The target was EspC, a bacterial excreted virulence factor, or possibly one domain of it: MGLFKKARDAAQQGMVHVHGAGPIDPAAFGGPSTRSVAADDPIWAPINGISLQDYAALARDAQARGVTDEAGMIALGSERGWDPADTKAALDGWVQRMGQSMAVGQQFRTLLGY

The starting binder was this nanobody: EVQLVESGGGLVQPGGSLRLSCAASRFSISRAGMYWVRQAPGKGLEWVSEIRPGSGSTKYPDSVKGRFTISRDNAKNTLYLQMNSLRPEDTAVYYCAAIDYLPLLDIDIPLDIYRGQGTLVTVSS

In silico complex, binder last:
């Protein structure tokens, strides 16, 4: 109990909260959940080595260069040495995670500098 | 700060109609997923309607389908719920809610959620 409680308390202290969360959770109608997410939750793990921070950097580059579609994003990923199939899977996966959790989308906004 | 303000609630007889409004300020409803939800006395929240950003496609549960219509007027930044053929079981506080999205690179990123304080609809003889 002691070591388990300490680990649980540390994870709780590292919670990622959703701004504006309230009694209406969109997960009830298939939208992104507004529940807090632990900082060490698997939802934050890189996809094919591509982290949320990496995705945000790619998105900022795409915006600066006028890239507006997935093929262009994958091309920018190739400039970074990322395999096109790995990049596609990461883009799809991060979008899916944002559809599951508003915490991920809000963190992405922060990384974009908004 | 963002505000959603519902109006148009009141007392109506069974079979009657009401139109609810939800005026939004300091964000654009055109990019938001907009929702009506309701809470009957002593009950939990029930989803009533959704209108998606962009295309404006709509969804309804079977309990209101064919009787309720969600719509929006982007120029007035206002969401509506037209409620027809009202029944006593439609009695509830009706809330509008919004998921504000950032459109980026062909995706909509859900960033914020907002809700109003609600408007009471009573359907009774």
């Amino acid at each position: 109990m002691g070591l388990f409680k300490k680990a649980r308390d540390a994870a709780q202290q590292g919670m990622v909260h959703v701004h504006g969360a309230g009694p209406i959770d969109p997960a009830a109608f298939g939208g992104p959940s507004t529940r807090s997410v632990a900082a060490d939750d698997p939802i934050w793990a890189p996809i094919n080595g591509i982290s949320l921070q990496d995705y945000a950097a790619l998105a900022r580059d795409a915006q600066a260069r006028g890239v507006t579609d997935e093929a262009g994003m994958i091309a920018l990923g190739s400039e970074r040495g990322w395999d096109p199939a790995d990049t596609k899977a990461a883009l799809d996966g991060w979008v899916q995670r944002m559809g599951q959790s508003m915490a991920v989308g809000q963190q992405f906004r922060t990384l974009l500098g908004y | 700060e963002v505000q959603l303000v519902e109006s148009g609630g009141g007392l109506v007889q069974p079979g009657g109609s009401l139109r609810l409004s939800c005026a939004a300020s300091r964000f654009s409803i055109s990019r938001a997923g907009m929702y009506w939800v309701r809470q009957a006395p002593g009950k939990g929240l029930e989803w009533v309607s959704e209108i998606r950003p962009g295309s404006g496609s709509t969804k309804y549960p079977d309990s209101v389908k064919g009787r309720f219509t969600i719509s929006r007027d982007n120029a007035k930044n206002t969401l509506y719920l037209q409620m027809n053929s009202l029944r006593p079981e439609d009695t509830a506080v009706y809330y509008c809610a919004a998921i504000d999205y950032l459109p980026l690179l062909d995706i909509d990123i859900p960033l914020d959620i907002y809700r109003g304080q609600g408007t009471l609809v009573t359907v009774s003889s």

The site combined a loop and short helix around the target's Ile24, Pro26 and Phe29 with a helical surface bearing its Met98, Met102, Phe108 and Arg109. The binder's framework rested on the first patch, and its long CDR3 loop reached across both. Numbering here is sequential along each chain, with no antibody scheme. All the structures and outcomes that follow were predicted by a model, and none was measured in an experiment. Each round was made from, and compared with, the best design so far, which we will call the reference.

We begin with D112G, in CDR3, where the binder's Asp112 formed a salt bridge with the target's Arg109. The edit was predicted to be harmless but no advance, so the reference stayed. Glycine only grazed the target's Met102 and Gln106, which suggested that the salt bridge was dispensable.

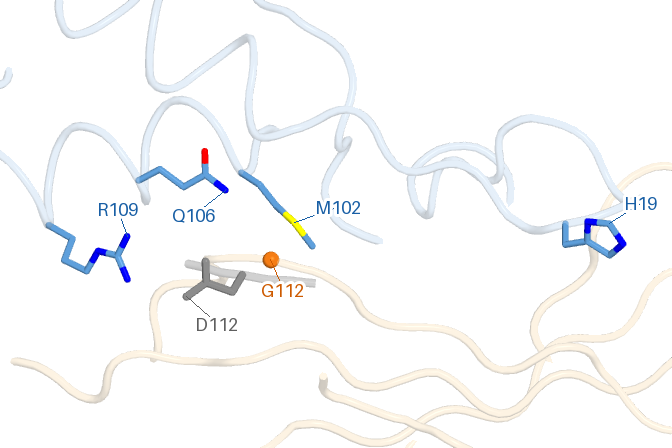
D112G, with the old side chain gray, the new residue orange, and target His19, Met102, Gln106 and Arg109 blue. The close-ups each come from a single predicted structure, whose polar contacts are dashed; a bond that most other predictions lack is treated as absent in the text.

The second round, I109W, changed a CDR3 isoleucine that lay against the target's Met98, Gly105 and Phe108. The modelled interface deteriorated sharply. The binder could no longer be placed with confidence, perhaps because tryptophan was too large to sit so close to the helix.

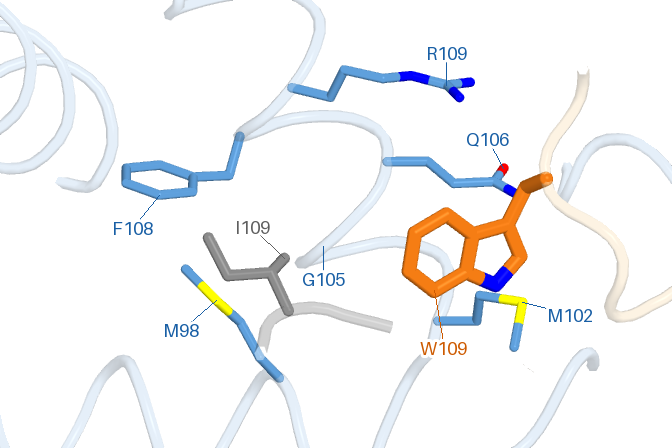
I109W laid onto the reference's pose, with target Met98, Gly105 and Phe108.

Next came I113V, near the end of CDR3, where isoleucine touched the target's Pro26 and Met102. The variant performed about equally in silico and was not kept. Valine held both contacts and added the target's Thr34, so losing one carbon apparently cost little.

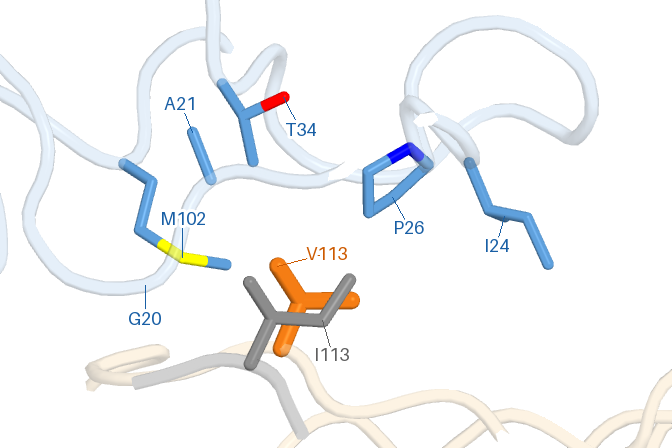
I113V beside target Pro26, Thr34 and Met102.

Round four was L111Y. This CDR3 leucine leaned on the target's Arg109, and its backbone hydrogen-bonded to the target's Gln106. The modelled interaction got stronger, and the variant became the reference. Tyrosine preserved both contacts and also reached the target's Gly105. Its flat ring may have covered the helix and the long arginine side chain more fully.

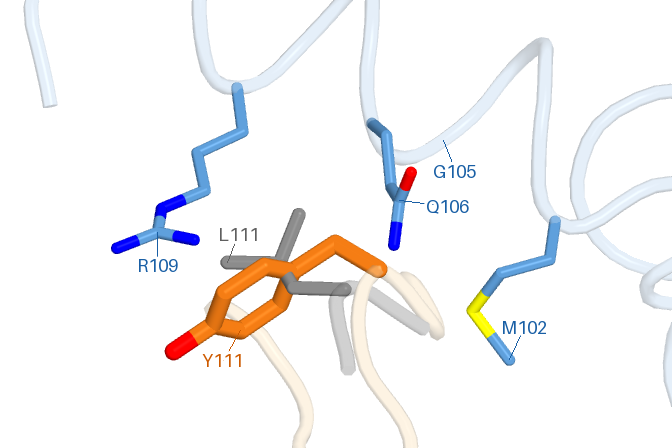
L111Y beside target Gly105, Gln106 and Arg109.

With Tyr111 in place, the binder's Asp112 hydrogen-bonded to the target's Gln106, and round five tried D112F. This was predicted to be very harmful. No reliable pose emerged. Since glycine had been tolerated, the bulky, nonpolar ring was a likelier cause than the missing charge.

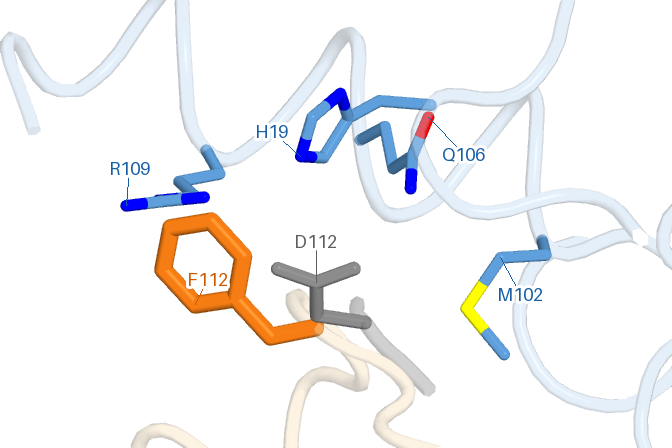
D112F laid onto the reference's pose, with target His19, Gln106 and Arg109.

Round six, D106Y+D112P, replaced that same aspartate along with another in CDR3, which only brushed the target's Thr68. The pair underperformed badly in silico, leaving the binder's position uncertain. Proline restricts the backbone and might have bent the loop, but neither edit was tested alone.

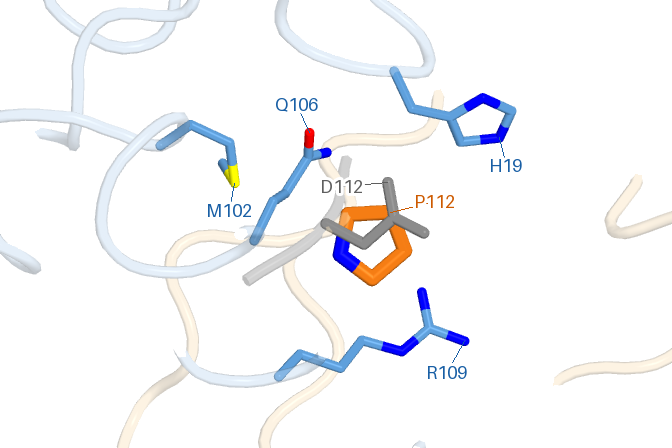
D112P laid onto the reference's pose, with target His19, Met102 and Gln106.

In round seven, I113F replaced the isoleucine resting on the target's Pro26 and Met102. The modelled interface improved, and this edit joined Tyr111 in the reference. The ring met the target's Ile24, Pro26, Phe29 and Thr34, while the binder's Asp112 gained a hydrogen bond to the target's His19. Phenylalanine probably filled a largely nonpolar hollow that isoleucine and valine had only partly occupied.

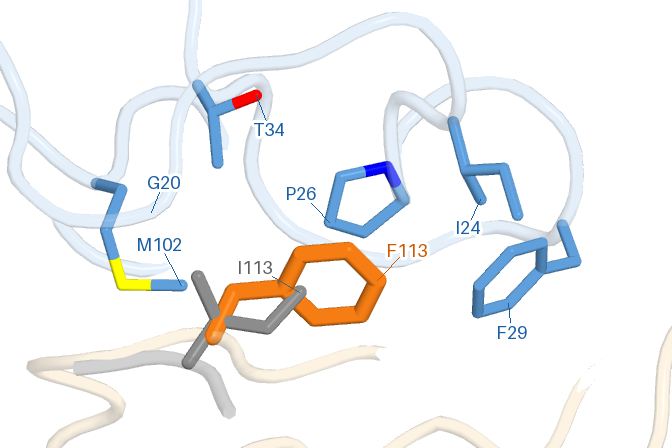
I113F among target Ile24, Pro26, Phe29 and Thr34.

Round eight made I109K, where isoleucine now sat against the target's Met98 and Phe108. The modelled interaction got much weaker, and no dependable arrangement of the complex was found. Burying a charge among those nonpolar groups would likely have stripped it of water with little in return.

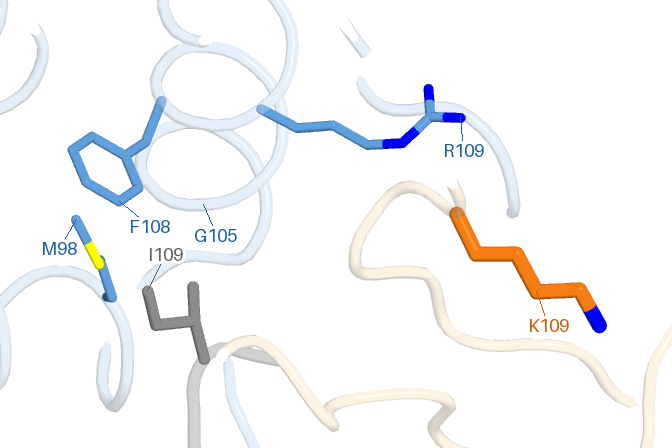
I109K laid onto the reference's pose, with target Met98, Phe108 and Arg109.

The ninth round combined L102P+Y111V. In CDR3, Leu102 touched the target's Phe108 and Arg109, while Tyr111 engaged the target's Gln106 and Arg109. Together the edits were predicted to be very harmful. Proline made no lasting contact, whereas valine kept the backbone hydrogen bond and the packing, and the binder's Asp112 lost its hydrogen bonds. That pattern cast suspicion on the proline without isolating it.

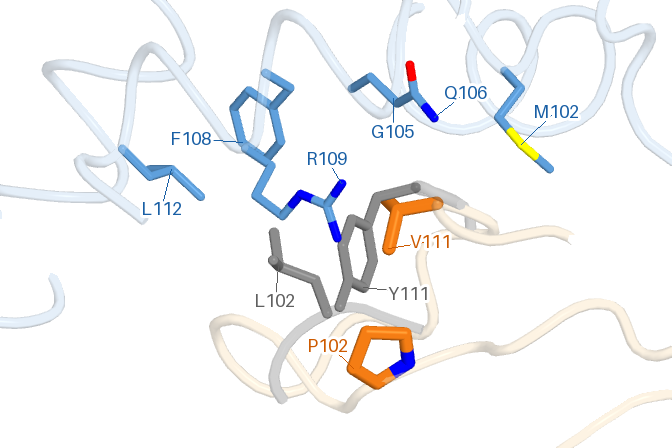
L102P+Y111V with target Gln106, Phe108 and Arg109.

Round ten, Y111N, changed only the tyrosine lying on the target's Arg109. The variant underperformed in silico. Yet asparagine retained that contact and the backbone bond to the target's Gln106, and even added a hydrogen bond to the arginine. Its binder neighbor Asp112 lost a bond to that glutamine. Perhaps the new polar contact could not repay this loss and the smaller nonpolar surface.

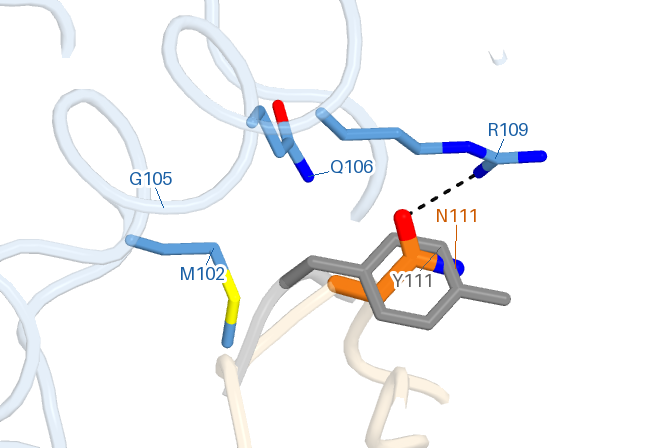
Y111N beside target Gly105, Gln106 and Arg109.

Then came D112E, lengthening an aspartate that hydrogen-bonded to the target's His19 and Gln106. The modelled interaction was essentially unchanged, and the reference stood. Glutamate held only the histidine, another hint that no particular polar contact at this position was essential.

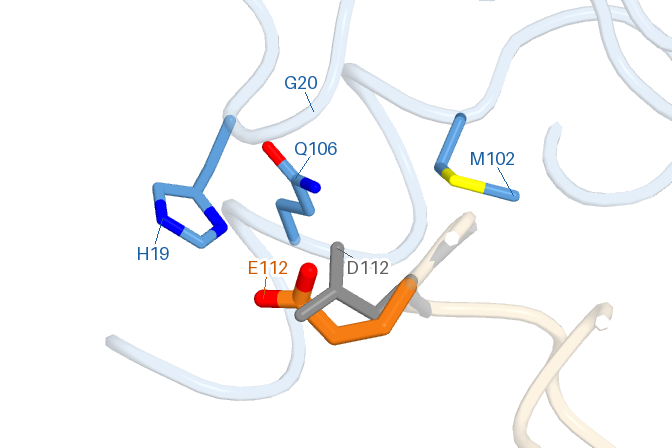
D112E beside target His19 and Gln106.

Round twelve was Y35F+L104T. Tyr35 in CDR1 rested on the target's Phe29, and Leu104 in CDR3 on the target's Gln63, Leu112 and Tyr114. Here the modelled interface deteriorated greatly. Phenylalanine kept its partner, but threonine scarcely reached the target's Gln63 and Tyr114. Lost leucine packing was a plausible cause, though the missing tyrosine hydroxyl could also have mattered.

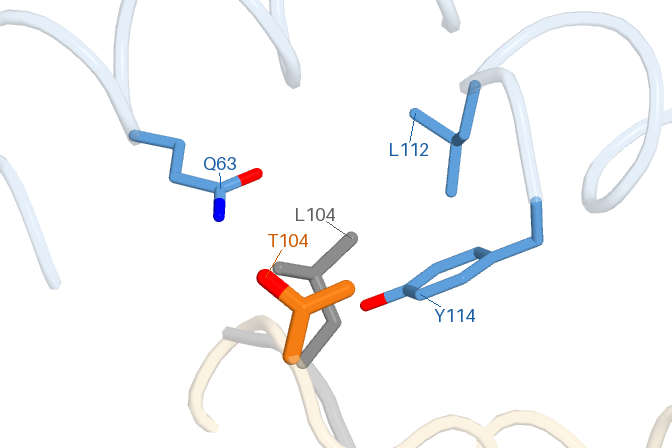
L104T with target Gln63, Leu112 and Tyr114.

In round thirteen, D112K+F113I replaced the aspartate bonded to the target's His19 and Gln106, and the ring nestled among its Ile24, Pro26, Phe29 and Thr34. The variant underperformed by a wide margin in silico. Lysine merely skimmed the target's Met102, and isoleucine fell back to the target's Pro26 and Met102. Undoing round seven probably explained part of the loss, with the charge reversal's share unknown.

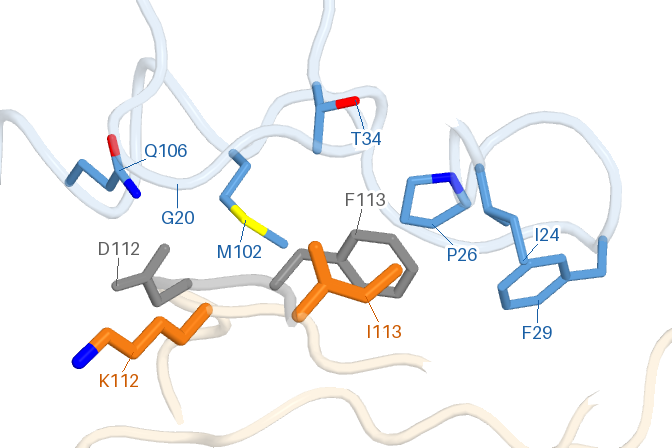
D112K+F113I with target Ile24, Pro26, Phe29, Met102 and Gln106.

Round fourteen, Y35E+L102D, changed the tyrosine on the target's Phe29 and the leucine on its Phe108 and Arg109. The modelled interaction became far weaker, with no trustworthy pose. Both edits put carboxylates where side chains had packed against aromatic rings, and either could have been responsible.

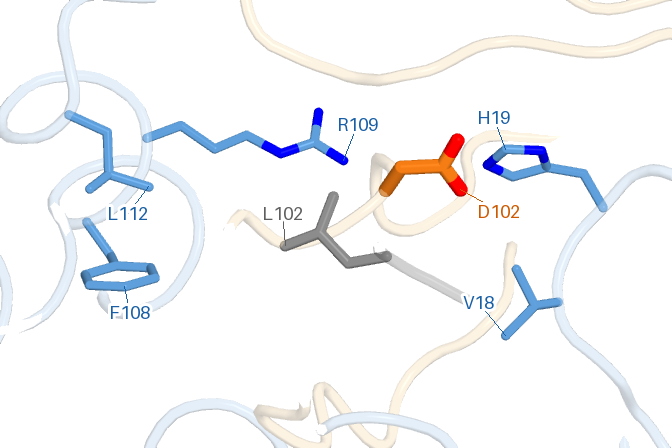
L102D with target Phe108, Arg109 and Leu112.

The next round paired I109V+P110G in CDR3, where isoleucine touched the target's Met98 and Phe108, and proline its Pro32. This combination was predicted to be severely harmful. The binder had no well-defined placement. A smaller side chain, a more flexible backbone, or both may have loosened the loop's fit.

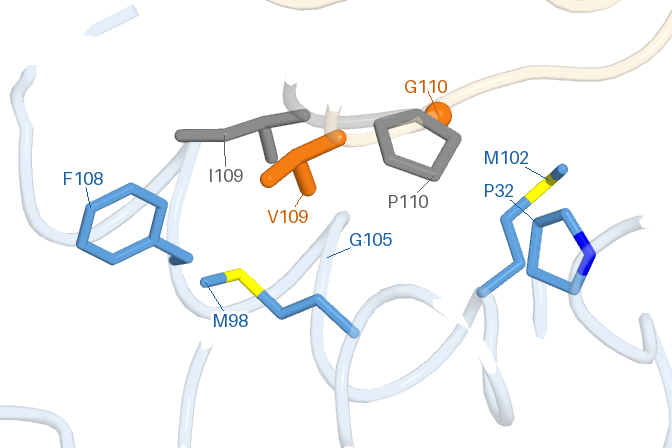
I109V+P110G with target Pro32, Met98 and Phe108.

Round sixteen was Y111V+Y114F. The binder's Tyr111 engaged the target's Gln106 and Arg109, while the binder's own Tyr114, in CDR3, had no consistent target contact. The variant outperformed the reference in silico and replaced it. Valine kept the same partners, and Phe114 still made no stable contact. Nearby, the binder's Asp112 traded its hydrogen bonds for a salt bridge with the target's Arg109, and its Phe113 gained the target's Met102. The loop may have settled differently, but neither edit could be credited alone. Valine's presence here did strengthen the case against proline in round nine.

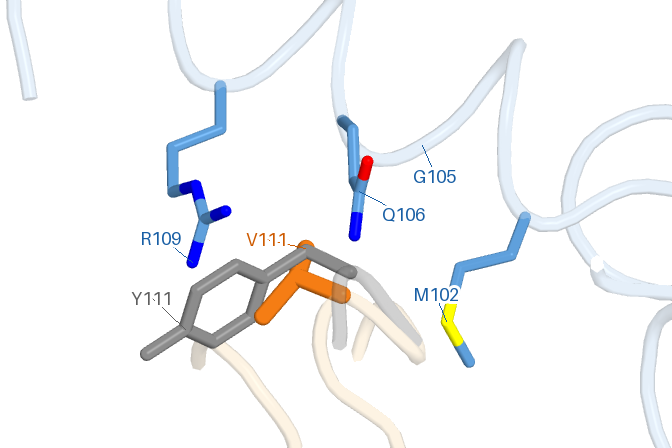
Y111V beside target Met102, Gln106 and Arg109.

Round seventeen, F113Q, replaced the ring that touched the target's Ile24, Pro26, Phe29, Thr34 and Met102. The modelled interface deteriorated steeply. Glutamine hydrogen-bonded to the backbone of the target's Gly22 and Ile24 but packed only against its Pro26, and several framework contacts disappeared. The new hydrogen bonds apparently could not replace broad nonpolar burial.

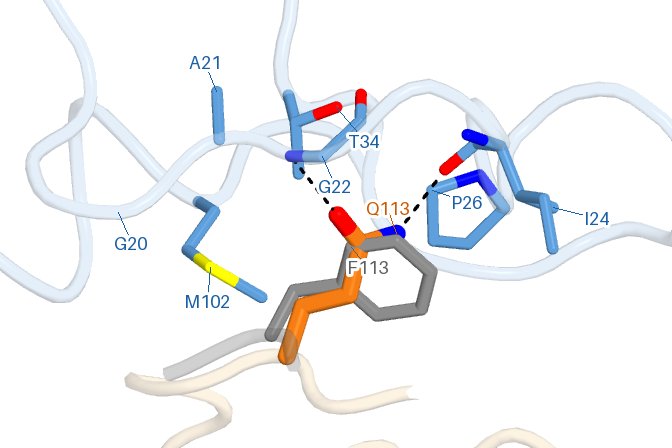
F113Q among target Gly22, Ile24 and Pro26.

Round eighteen made P110N, at the proline lying against the target's Pro32. The modelled interaction got much weaker. Asparagine still touched that residue, so the contacts did not explain the result. One possibility was that proline's rigidity had held CDR3 in shape.

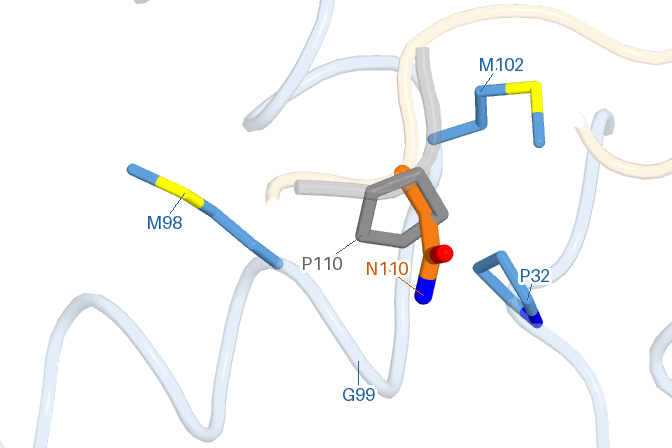
P110N beside target Pro32, Met98 and Met102.

The best design overall was the reference from round sixteen. It carried L111V+I113F+Y114F relative to the start, far outperformed it in silico, and had a confidently predicted interface.

Its sequence was: EVQLVESGGGLVQPGGSLRLSCAASRFSISRAGMYWVRQAPGKGLEWVSEIRPGSGSTKYPDSVKGRFTISRDNAKNTLYLQMNSLRPEDTAVYYCAAIDYLPLLDIDIPVDFFRGQGTLVTVSS

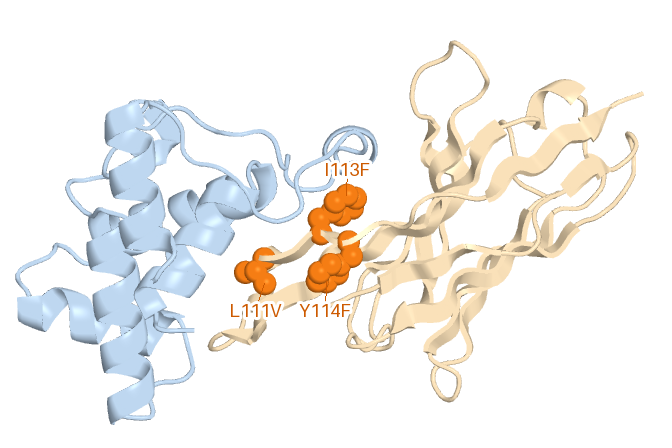
The final complex, with the target pale blue, the binder pale orange, and side chains changed from the start as orange spheres.

So what did this target want from a binder? The predictions favored broad, closely fitted nonpolar contact. At binder position 113 that meant an aromatic ring spanning the target's Ile24, Pro26, Phe29, Thr34 and Met102, with the binder's Tyr35, Val37, Leu45, Trp47 and Tyr95 gathered around the same patch. Along the helices, they favored keeping the binder's leucines at 102, 104 and 105, a medium-sized nonpolar isoleucine at 109, and proline at 110, although the leucines were never edited singly.

At binder position 111, the predictions favored tyrosine, or valine together with Phe114, lying on the target's Arg109 while the backbone bonded to its Gln106. Binder position 112 accepted aspartate, glutamate or glycine. They argued against a large ring at binder position 109 or 112, lysine at 109, and polar amides at 110, 111 or 113, even where those brought new hydrogen bonds.